# Nanobody substitutions against a Trp operon repressor homolog

The site addressed here, on a Trp operon repressor homolog, poses a problem of mixed chemistry. Its largely helical surface places acidic and basic side chains beside leucines and alanines, next to a short glycine-containing loop. A binder must cover the nonpolar patches without leaving the neighbouring charges buried and unpaired. All structures and binding effects described here are calculated, not measured.

Target sequence: MSTTPETADFTEWQQVVDLLRQAALEQKDDVMLKLLLTPDEREALLARVNILHELMNGQRSQRKISELLGVGVATITRGSNELKHQSDDTKEWLASLLKKQQQ

Starting nanobody: EVQLVESGGGTVQPGGSLRLSCEVSGTIFGILRRGWDRQAPGKQRELVATIDVLKDINYADSVKGRFAISRDKDKNTVYLEMNNLKPEDTAVYYCDVKGFVPGTGLVAQSWGQGTQVTVSS

Predicted structure:
């Protein structure tokens, strides 16, 4: 038996990423997300996806995004700054991904 | 299909306290912001306090330091603790919710019926 009461087996972010990748490959991503996240955390993720989409779309100001989604302007600004730190390749991939989901 | 029921209003002397409650029920997934508005006689409705889905809290300047918004996730209840109440706080207080309308992609806001708060000298 590999478990002990004094240690944790999952201690790095990459381990979480690897679990999610494997779950998605087995088509268990919905189940895994529901096991890992509370309902409130899932609502927050939905809001964050919409924030990302609005920021990538670029048609609304940050204030208008805040008014639309009912979230604080400071949160929109942080999301914009985080996005600016991503490579052009990552931004292009994200834009393509989000556009495909819209249909 | 969100239903909002406010309670806890009443009459109180200046300097007093009240706690408003709002029970949120119905189809509640996709809520982006919960809050409290108020409308005094002859005045426009104003936003008093909000707590958004990312836990950011905002207050109107007139109530900062006196009012506190919170929620109980287990009961889907939103609270407004009102302290050091003043005659100018007299109003009907409305619970409000802003969220996604299922199946439409629209964002909509809903209000309850309101609860009267009266601060009388």
């Amino acid at each position: 038996m590999s478990t002990t009461p004094e240690t944790a087996d999952f201690t790095e972010w990459q381990q979480v990423v690897d679990l999610l990748r494997q779950a998605a490959l087995e088509q268990k991503d919905d189940v895994m997300l529901k096991l890992l996240l509370t309902p409130d955390e899932r609502e927050a993720l939905l809001a964050r996806v919409n924030i990302l989409h609005e920021l990538m779309n670029g048609q609304r100001s940050q204030r208008k995004i805040s008014e639309l989604l009912g979230v604080g302007v400071a949160t929109i600004t942080r999301g914009s700054n985080e996005l600016k730190h991503q490579s052009d390749d990552t931004k292009e991939w994200l834009a393509s991904l989000l556009k495909k989901q819209q249909q | 299909e969100v239903q909002l029921v406010e309670s806890g209003g009443g009459t109180v002397q200046p300097g007093g306290s009240l706690r408003l409650s709002c029970e949120v029920s119905g189809t509640i997934f996709g809520i982006l912001r919960r809050g409290w508005d108020r409308q005094a006689p002859g005045k426009q409705r104003e936003l008093v306090a909000t707590i958004d889905v990312l836990k950011d809290i905002n207050y109107a300047d007139s109530v900062k330091g006196r009012f506190a918004i919170s929620r109980d996730k287990d009961k889907n209840t939103v609270y407004l603790e009102m302290n050091n109440l003043k005659p100018e706080d007299t109003a009907v207080y409305y619970c409000d919710v802003k969220g996604f309308v299922p199946g439409t992609g629209l964002v909509a806001q809903s209000w309850g019926q309101g609860t009267q708060v009266t601060v009388s000298s």

Residues are numbered sequentially along each chain, without an antibody numbering scheme. In the starting model, the nanobody's CDR1 lies over target residues Arg42, Glu43, Ala47, Leu69 and Gly70. CDR2 reaches from the target's Glu43 and Ala44 to Thr75, while CDR3 meets its Leu46, Asn50 and Glu67 to Leu69. Framework Arg71 forms a salt bridge with target Asp40. Every substitution is made in the nanobody, and each step is compared with the current lead, initially the starting design.

Step 1. L54P, in CDR2, sends computed binding sharply down. Leu54 rests against target Ala44, Arg48 and Thr75, whereas the variant cannot be placed reliably. Proline has less reach and restricts the backbone, either of which could disturb this contact.

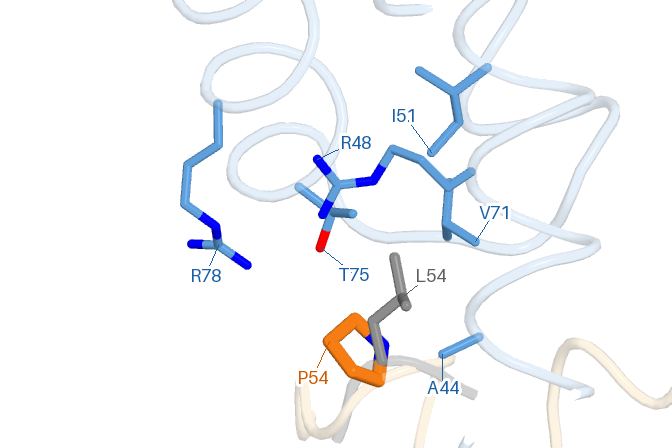
L54P near target Ala44, Arg48 and Thr75, with the old side chain gray, the new one orange and target residues blue. The close-ups each come from a single predicted structure, whose polar contacts are dashed; the discussion ignores those that don't recur across predictions.

Step 2. With F29W in CDR1 and V53I in CDR2, computed binding falls steeply. The original residues flank target Glu43, with Phe29 also touching Arg42 and Val53 touching Ala44. Both grow larger, but no dependable complex emerges to show which matters.

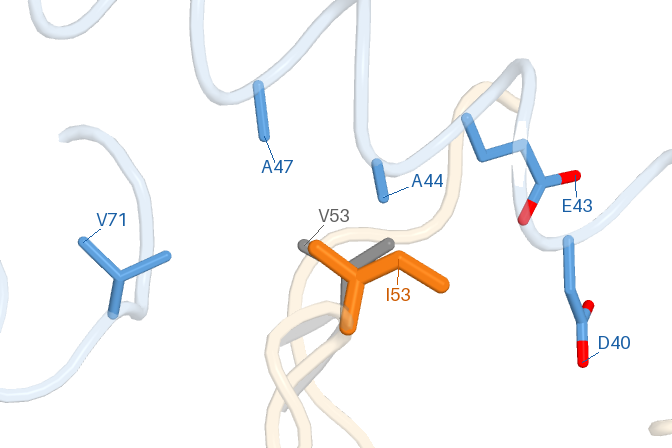
V53I beside target Asp40, Glu43 and Ala44.

Step 3. V53I alone also takes computed binding far down. Valine's fit against target Glu43 and Ala44 gives way to an uncertain placement of the nanobody. This substitution could therefore account for step 2, although the contacts do not explain why one added carbon costs so much in this design.

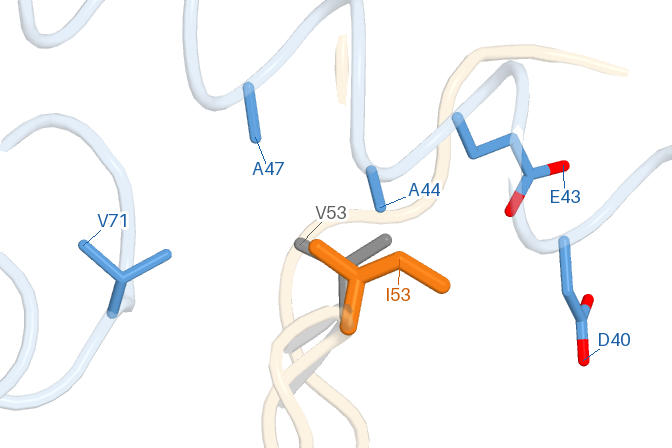
V53I with target Glu43, Ala44 and Ala47.

Step 4. Pairing F29I with V107G, in CDR3, lowers computed binding greatly, and no reliable pose results. Isoleucine replaces the ring lying on target Arg42 and Glu43, while glycine removes the side chain touching target Leu68. Lost nonpolar surface at either position could be responsible.

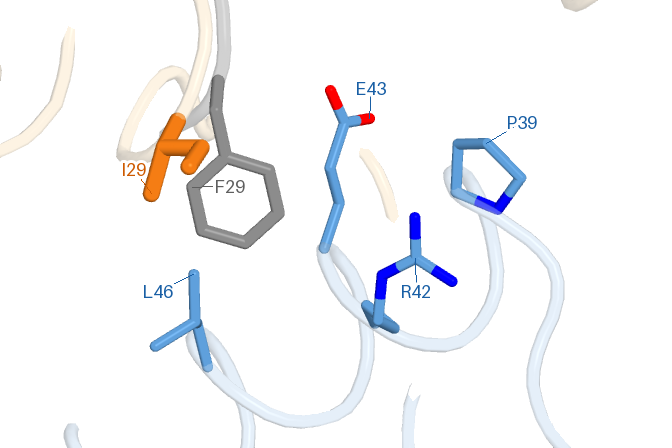
F29I near target Pro39, Arg42, Glu43 and Leu46.

Step 5. L32F in CDR1, together with V53I, brings a large drop in computed binding. Leu32 sits on target Ala47 and Leu69, but the variant's contacts cannot be established. Since V53I alone has a similar effect, this says little about phenylalanine.

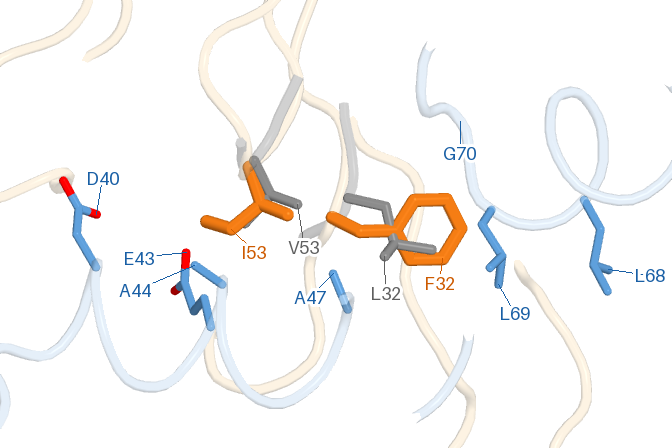
V53I and L32F with target Glu43, Ala44, Ala47 and Leu69.

Step 6. Computed binding goes down markedly with R33S, in CDR1. Arg33 lies against Gly70 in the target's loop, and the serine variant has no trustworthy pose. A long side chain may be needed to reach this exposed backbone, though one modest contact hardly explains the size of the loss.

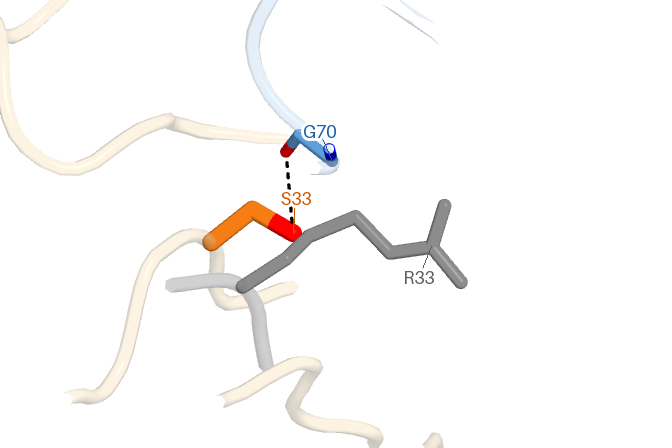
R33S beside target Gly70.

Step 7. The CDR1 substitutions R33L and R34I leave computed binding far lower, again without a credible complex. Arg33 contacts target Gly70, and Arg34 only grazes target Glu43. Removing two positive charges near an acidic residue plausibly hurts, but their contributions are not separated.

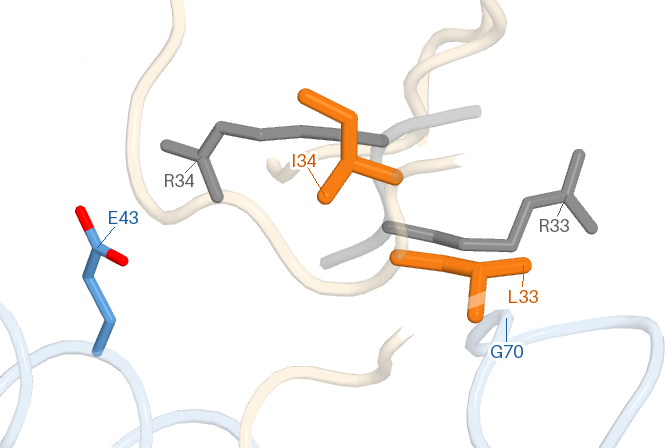
R33L and R34I with target Glu43 and Gly70.

Step 8. When L32F is combined with V107M, computed binding goes up. Phe32 retains leucine's contacts with target Ala47 and Leu69 and adds Leu46 and Asn50. Position 107 shifts from target Leu68 to Leu69. Elsewhere, nanobody Asp56 meets target Gly72, and nanobody Phe100 leaves Asn50. Fuller coverage of the target's leucines is a likely explanation, though neither substitution can be credited alone. Both enter the current lead.

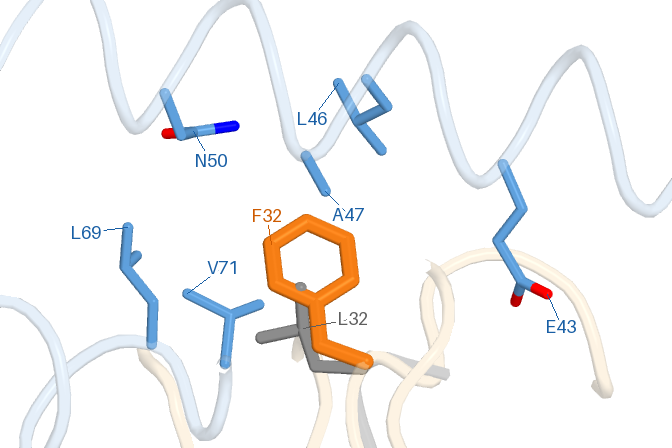
L32F among target Leu46, Ala47, Asn50 and Leu69.

Step 9. L54R with K98L, in CDR3, drives computed binding far down, leaving the pose unresolved. Arginine would bring a positive charge beside target Arg48, where Leu54 packs. Leucine's side chain cannot reproduce the hydrogen bond from Lys98 to the backbone of target Glu67. Either could explain the fall.

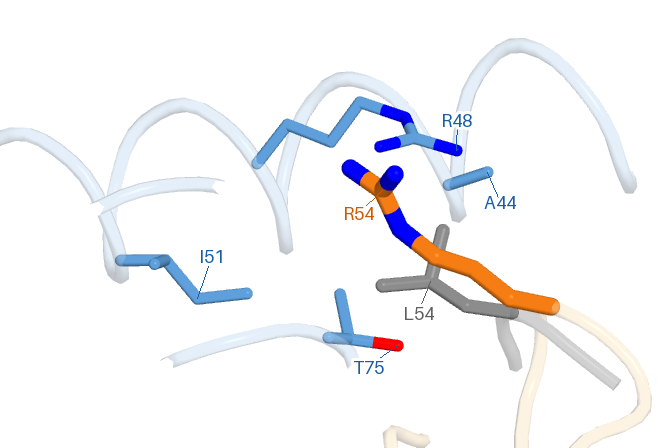
L54R, laid onto the earlier design's pose, near target Ala44, Arg48, Ile51 and Thr75.

Step 10. F29W by itself lowers computed binding. In the current lead, Phe29 touches target Arg42, Glu43 and Leu46. Tryptophan keeps the latter two but loses Arg42, and nanobody Asp56 parts from target Gly72. The larger ring appears to fit this helical surface less well.

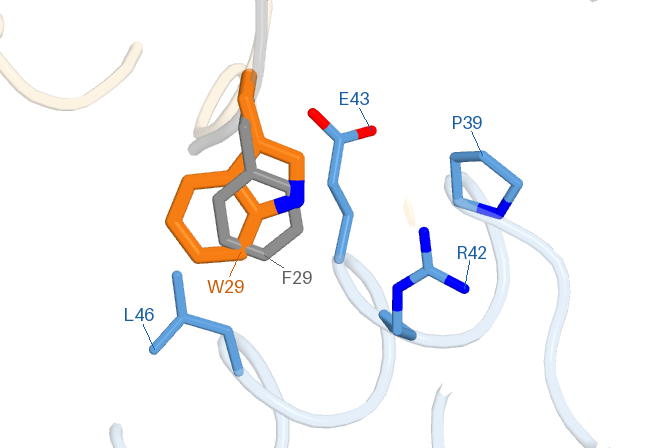
F29W against target Arg42, Glu43 and Leu46.

Step 11. After G30K and I31K in CDR1, computed binding is much lower. Lys31 preserves its backbone hydrogen bond to target Glu43 and adds a salt bridge, while nanobody Met107 gains target Leu68. Lys30, however, packs against target Leu46 and loses glycine's backbone bond to Glu43. The loop may depend on glycine's conformational freedom, and the new charge pair evidently does not offset the combined cost.

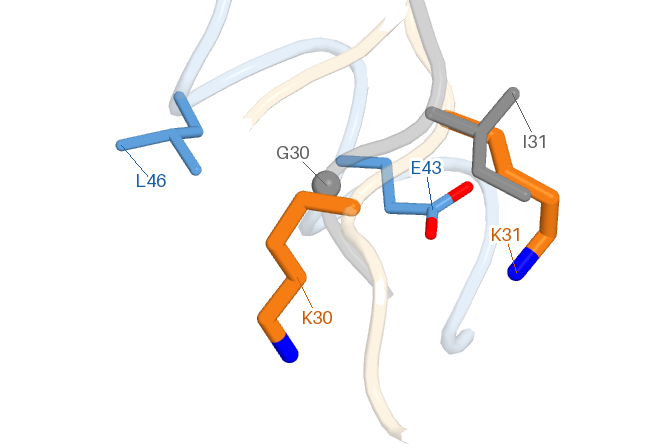
G30K and I31K beside target Glu43 and Leu46.

Step 12. L54F raises computed binding. Phenylalanine keeps leucine's contacts with target Ala44, Arg48 and Thr75 and extends to Ala47, Ile51 and Val71. The ring seems to fill a mostly nonpolar recess that leucine only partly occupies. Nanobody Met107 also gains target Leu68, while nanobody Asp56 loses target Gly72. Phe54 is carried forward in the current lead.

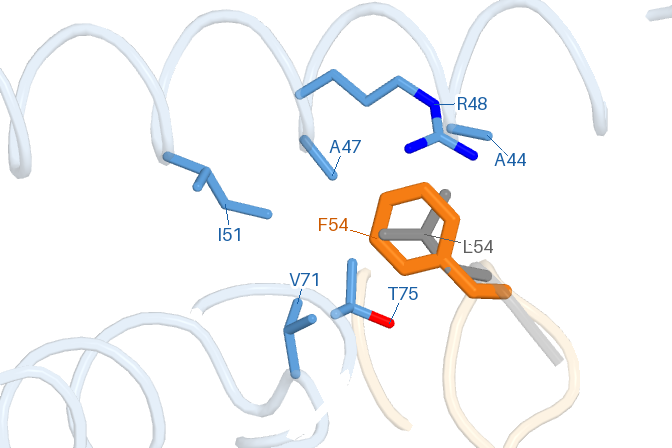
L54F among target Ala44, Ala47, Arg48, Ile51, Val71 and Thr75.

Step 13. F29W is introduced into this lead, and computed binding goes down. Unlike Phe29, which rests on target Arg42, Glu43 and Leu46, Trp29 makes no persistent contact. Nanobody Gly30 also loses its backbone bond to Glu43, suggesting that the extra bulk unsettles the adjoining loop.

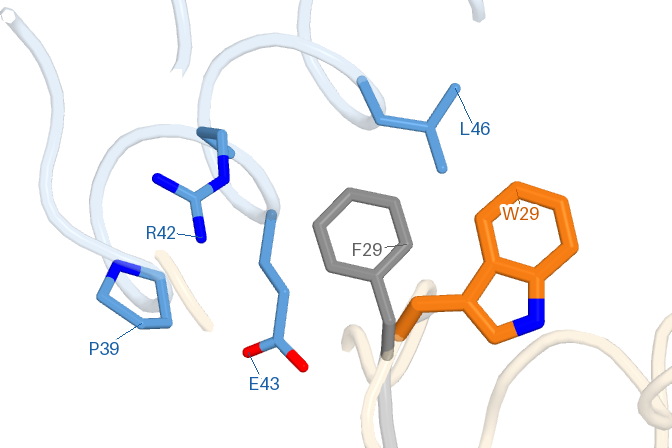
F29W near target Pro39, Arg42, Glu43 and Leu46.

Step 14. Combining F29W with K98H reduces computed binding. Trp29 retains only target Leu46. His98 hydrogen-bonds to the backbone of target Leu68, instead of lysine's partner Glu67, and touches Gly70. Tryptophan is the likelier liability, given steps 10 and 13.

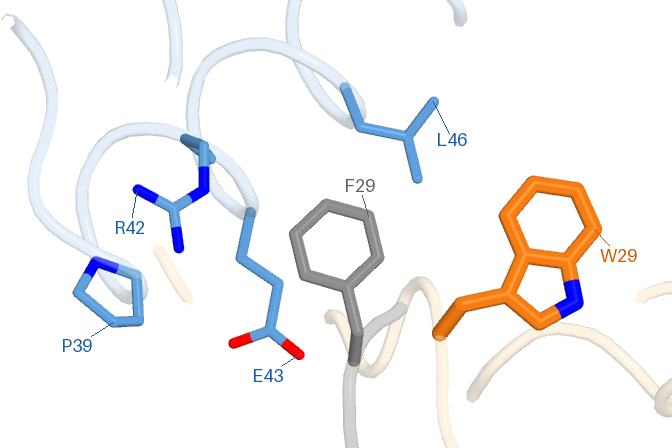
F29W with target Arg42, Glu43 and Leu46.

Step 15. With K98H and Q109D, both in CDR3, computed binding rises. His98 again exchanges the backbone of target Glu67 for that of Leu68, and now packs on Leu69, while nanobody Met107 loses Leu68. Histidine may suit this helix end by offering both a hydrogen bond and a flat packing face. Neither Gln109 nor Asp109 contacts the target steadily, but an indirect contribution cannot be excluded. Both substitutions join the current lead.

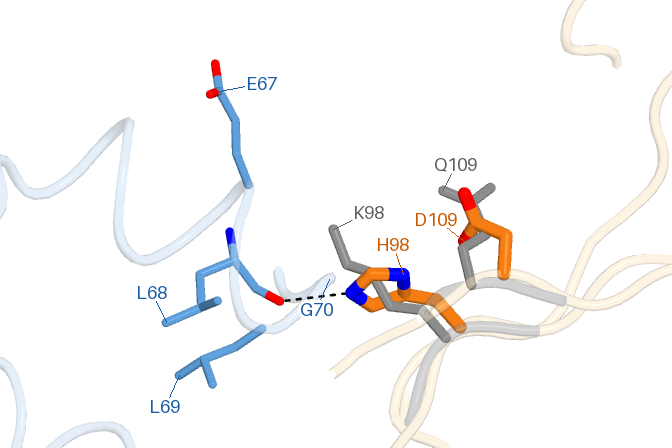
K98H and Q109D, with target Glu67, Leu68, Leu69 and Gly70.

Step 16. F32P and R33Y together cut computed binding severely, and no convincing pose remains. Proline removes the ring covering target Leu46, Ala47 and Leu69 and may distort CDR1. Tyrosine replaces the arginine at target Gly70. Their effects cannot be distinguished.

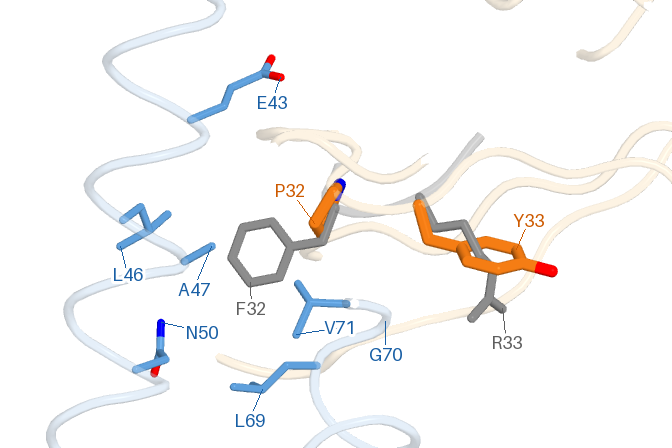
F32P and R33Y near target Leu46, Ala47, Leu69 and Gly70.

Step 17. V53I on the current lead leaves computed binding essentially unchanged. Isoleucine touches target Glu43 and Ala44 just as valine does, and the lead keeps valine. The contrast with step 3 suggests that the substitutions accumulated since then make the interface more tolerant, although the contacts do not reveal how.

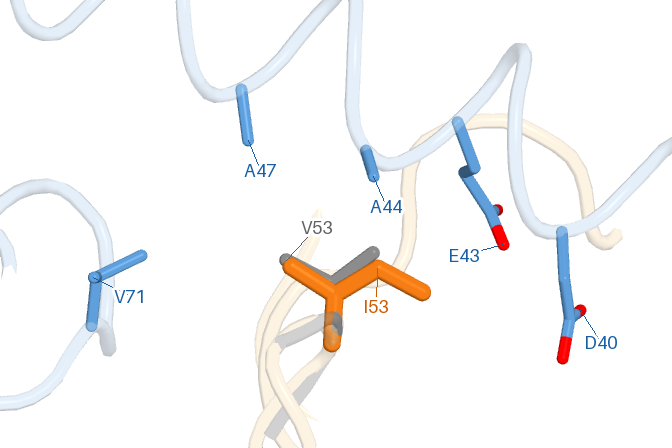
V53I against target Glu43 and Ala44.

Step 18. Under the reversions F32L and F54L, computed binding goes far down. Leu32 gives up target Leu46, and Leu54 gives up target Ala47, Ile51 and Val71. Both remain in contact with the target, so the loss probably reflects thinner nonpolar packing.

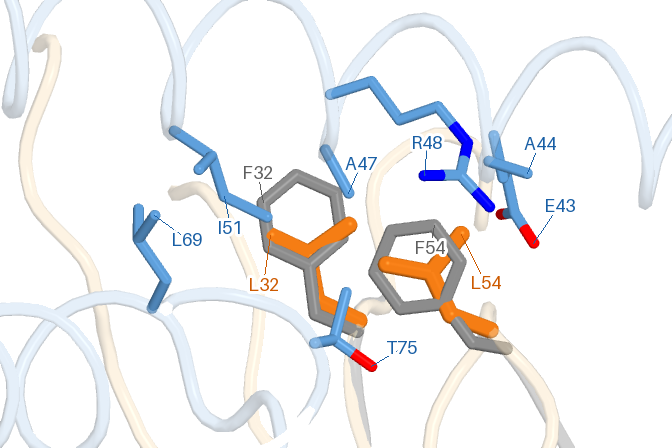
F54L and F32L with target Ala47, Arg48, Ile51, Leu69 and Thr75.

Step 19. G30N with F32L produces a steep decline in computed binding. Asn30 touches target Leu46 but lacks glycine's backbone bond to Glu43, and nanobody Ile31 loses its corresponding bond. Leu32 and nanobody Phe29 both lose Leu46. The resemblance to step 11 suggests that a side chain at position 30 displaces the loop, although F32L may share the cost.

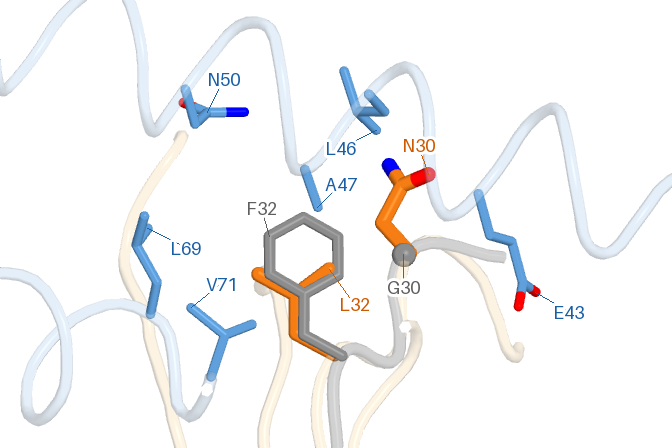
F32L and G30N near target Glu43, Leu46, Ala47 and Leu69.

The best design overall is the lead from step 15, carrying L32F, L54F, K98H, V107M and Q109D. Its computed binding is far above that of the start, and its interface is predicted with confidence.

Final nanobody: EVQLVESGGGTVQPGGSLRLSCEVSGTIFGIFRRGWDRQAPGKQRELVATIDVFKDINYADSVKGRFAISRDKDKNTVYLEMNNLKPEDTAVYYCDVHGFVPGTGLMADSWGQGTQVTVSS

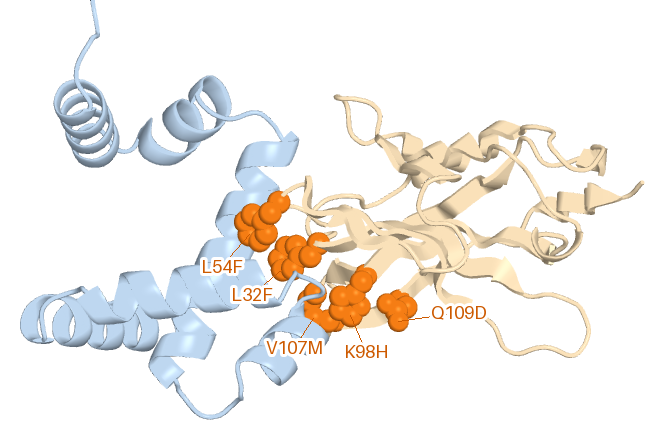
The final complex, with the target pale blue, the nanobody pale orange and side chains differing from the start as orange spheres.

The predictions favor a binder that fills this target's nonpolar patches while satisfying the polar groups around them. The clearest preference is for phenylalanine at nanobody position 54, in the recess lined by target Ala44, Ala47, Arg48, Ile51, Val71 and Thr75. The target's Leu46 and Leu69 are covered by nanobody Phe32, assisted by Phe100 and Met107 respectively, while His98 bonds to the backbone of target Leu68. The evidence for positions 32, 98 and 107 comes only from paired substitutions.

Target Glu43 is the polar centre of the final model, accepting backbone hydrogen bonds from nanobody Gly30 and Ile31 and a salt bridge from Arg34. Around it, the predictions favor phenylalanine at position 29, glycine at 30, arginine at 33 and a compact valine at 53. Nanobody Asp52, Asp56 and Arg71 supply polar partners for the target's Gly72 backbone, Thr75 and Asp40, respectively, though none is varied here.

The computed results argue against tryptophan at position 29, serine at 33 and proline at 54. Less directly, they discourage a side chain at 30, a smaller residue at 32 and a positive charge at 54.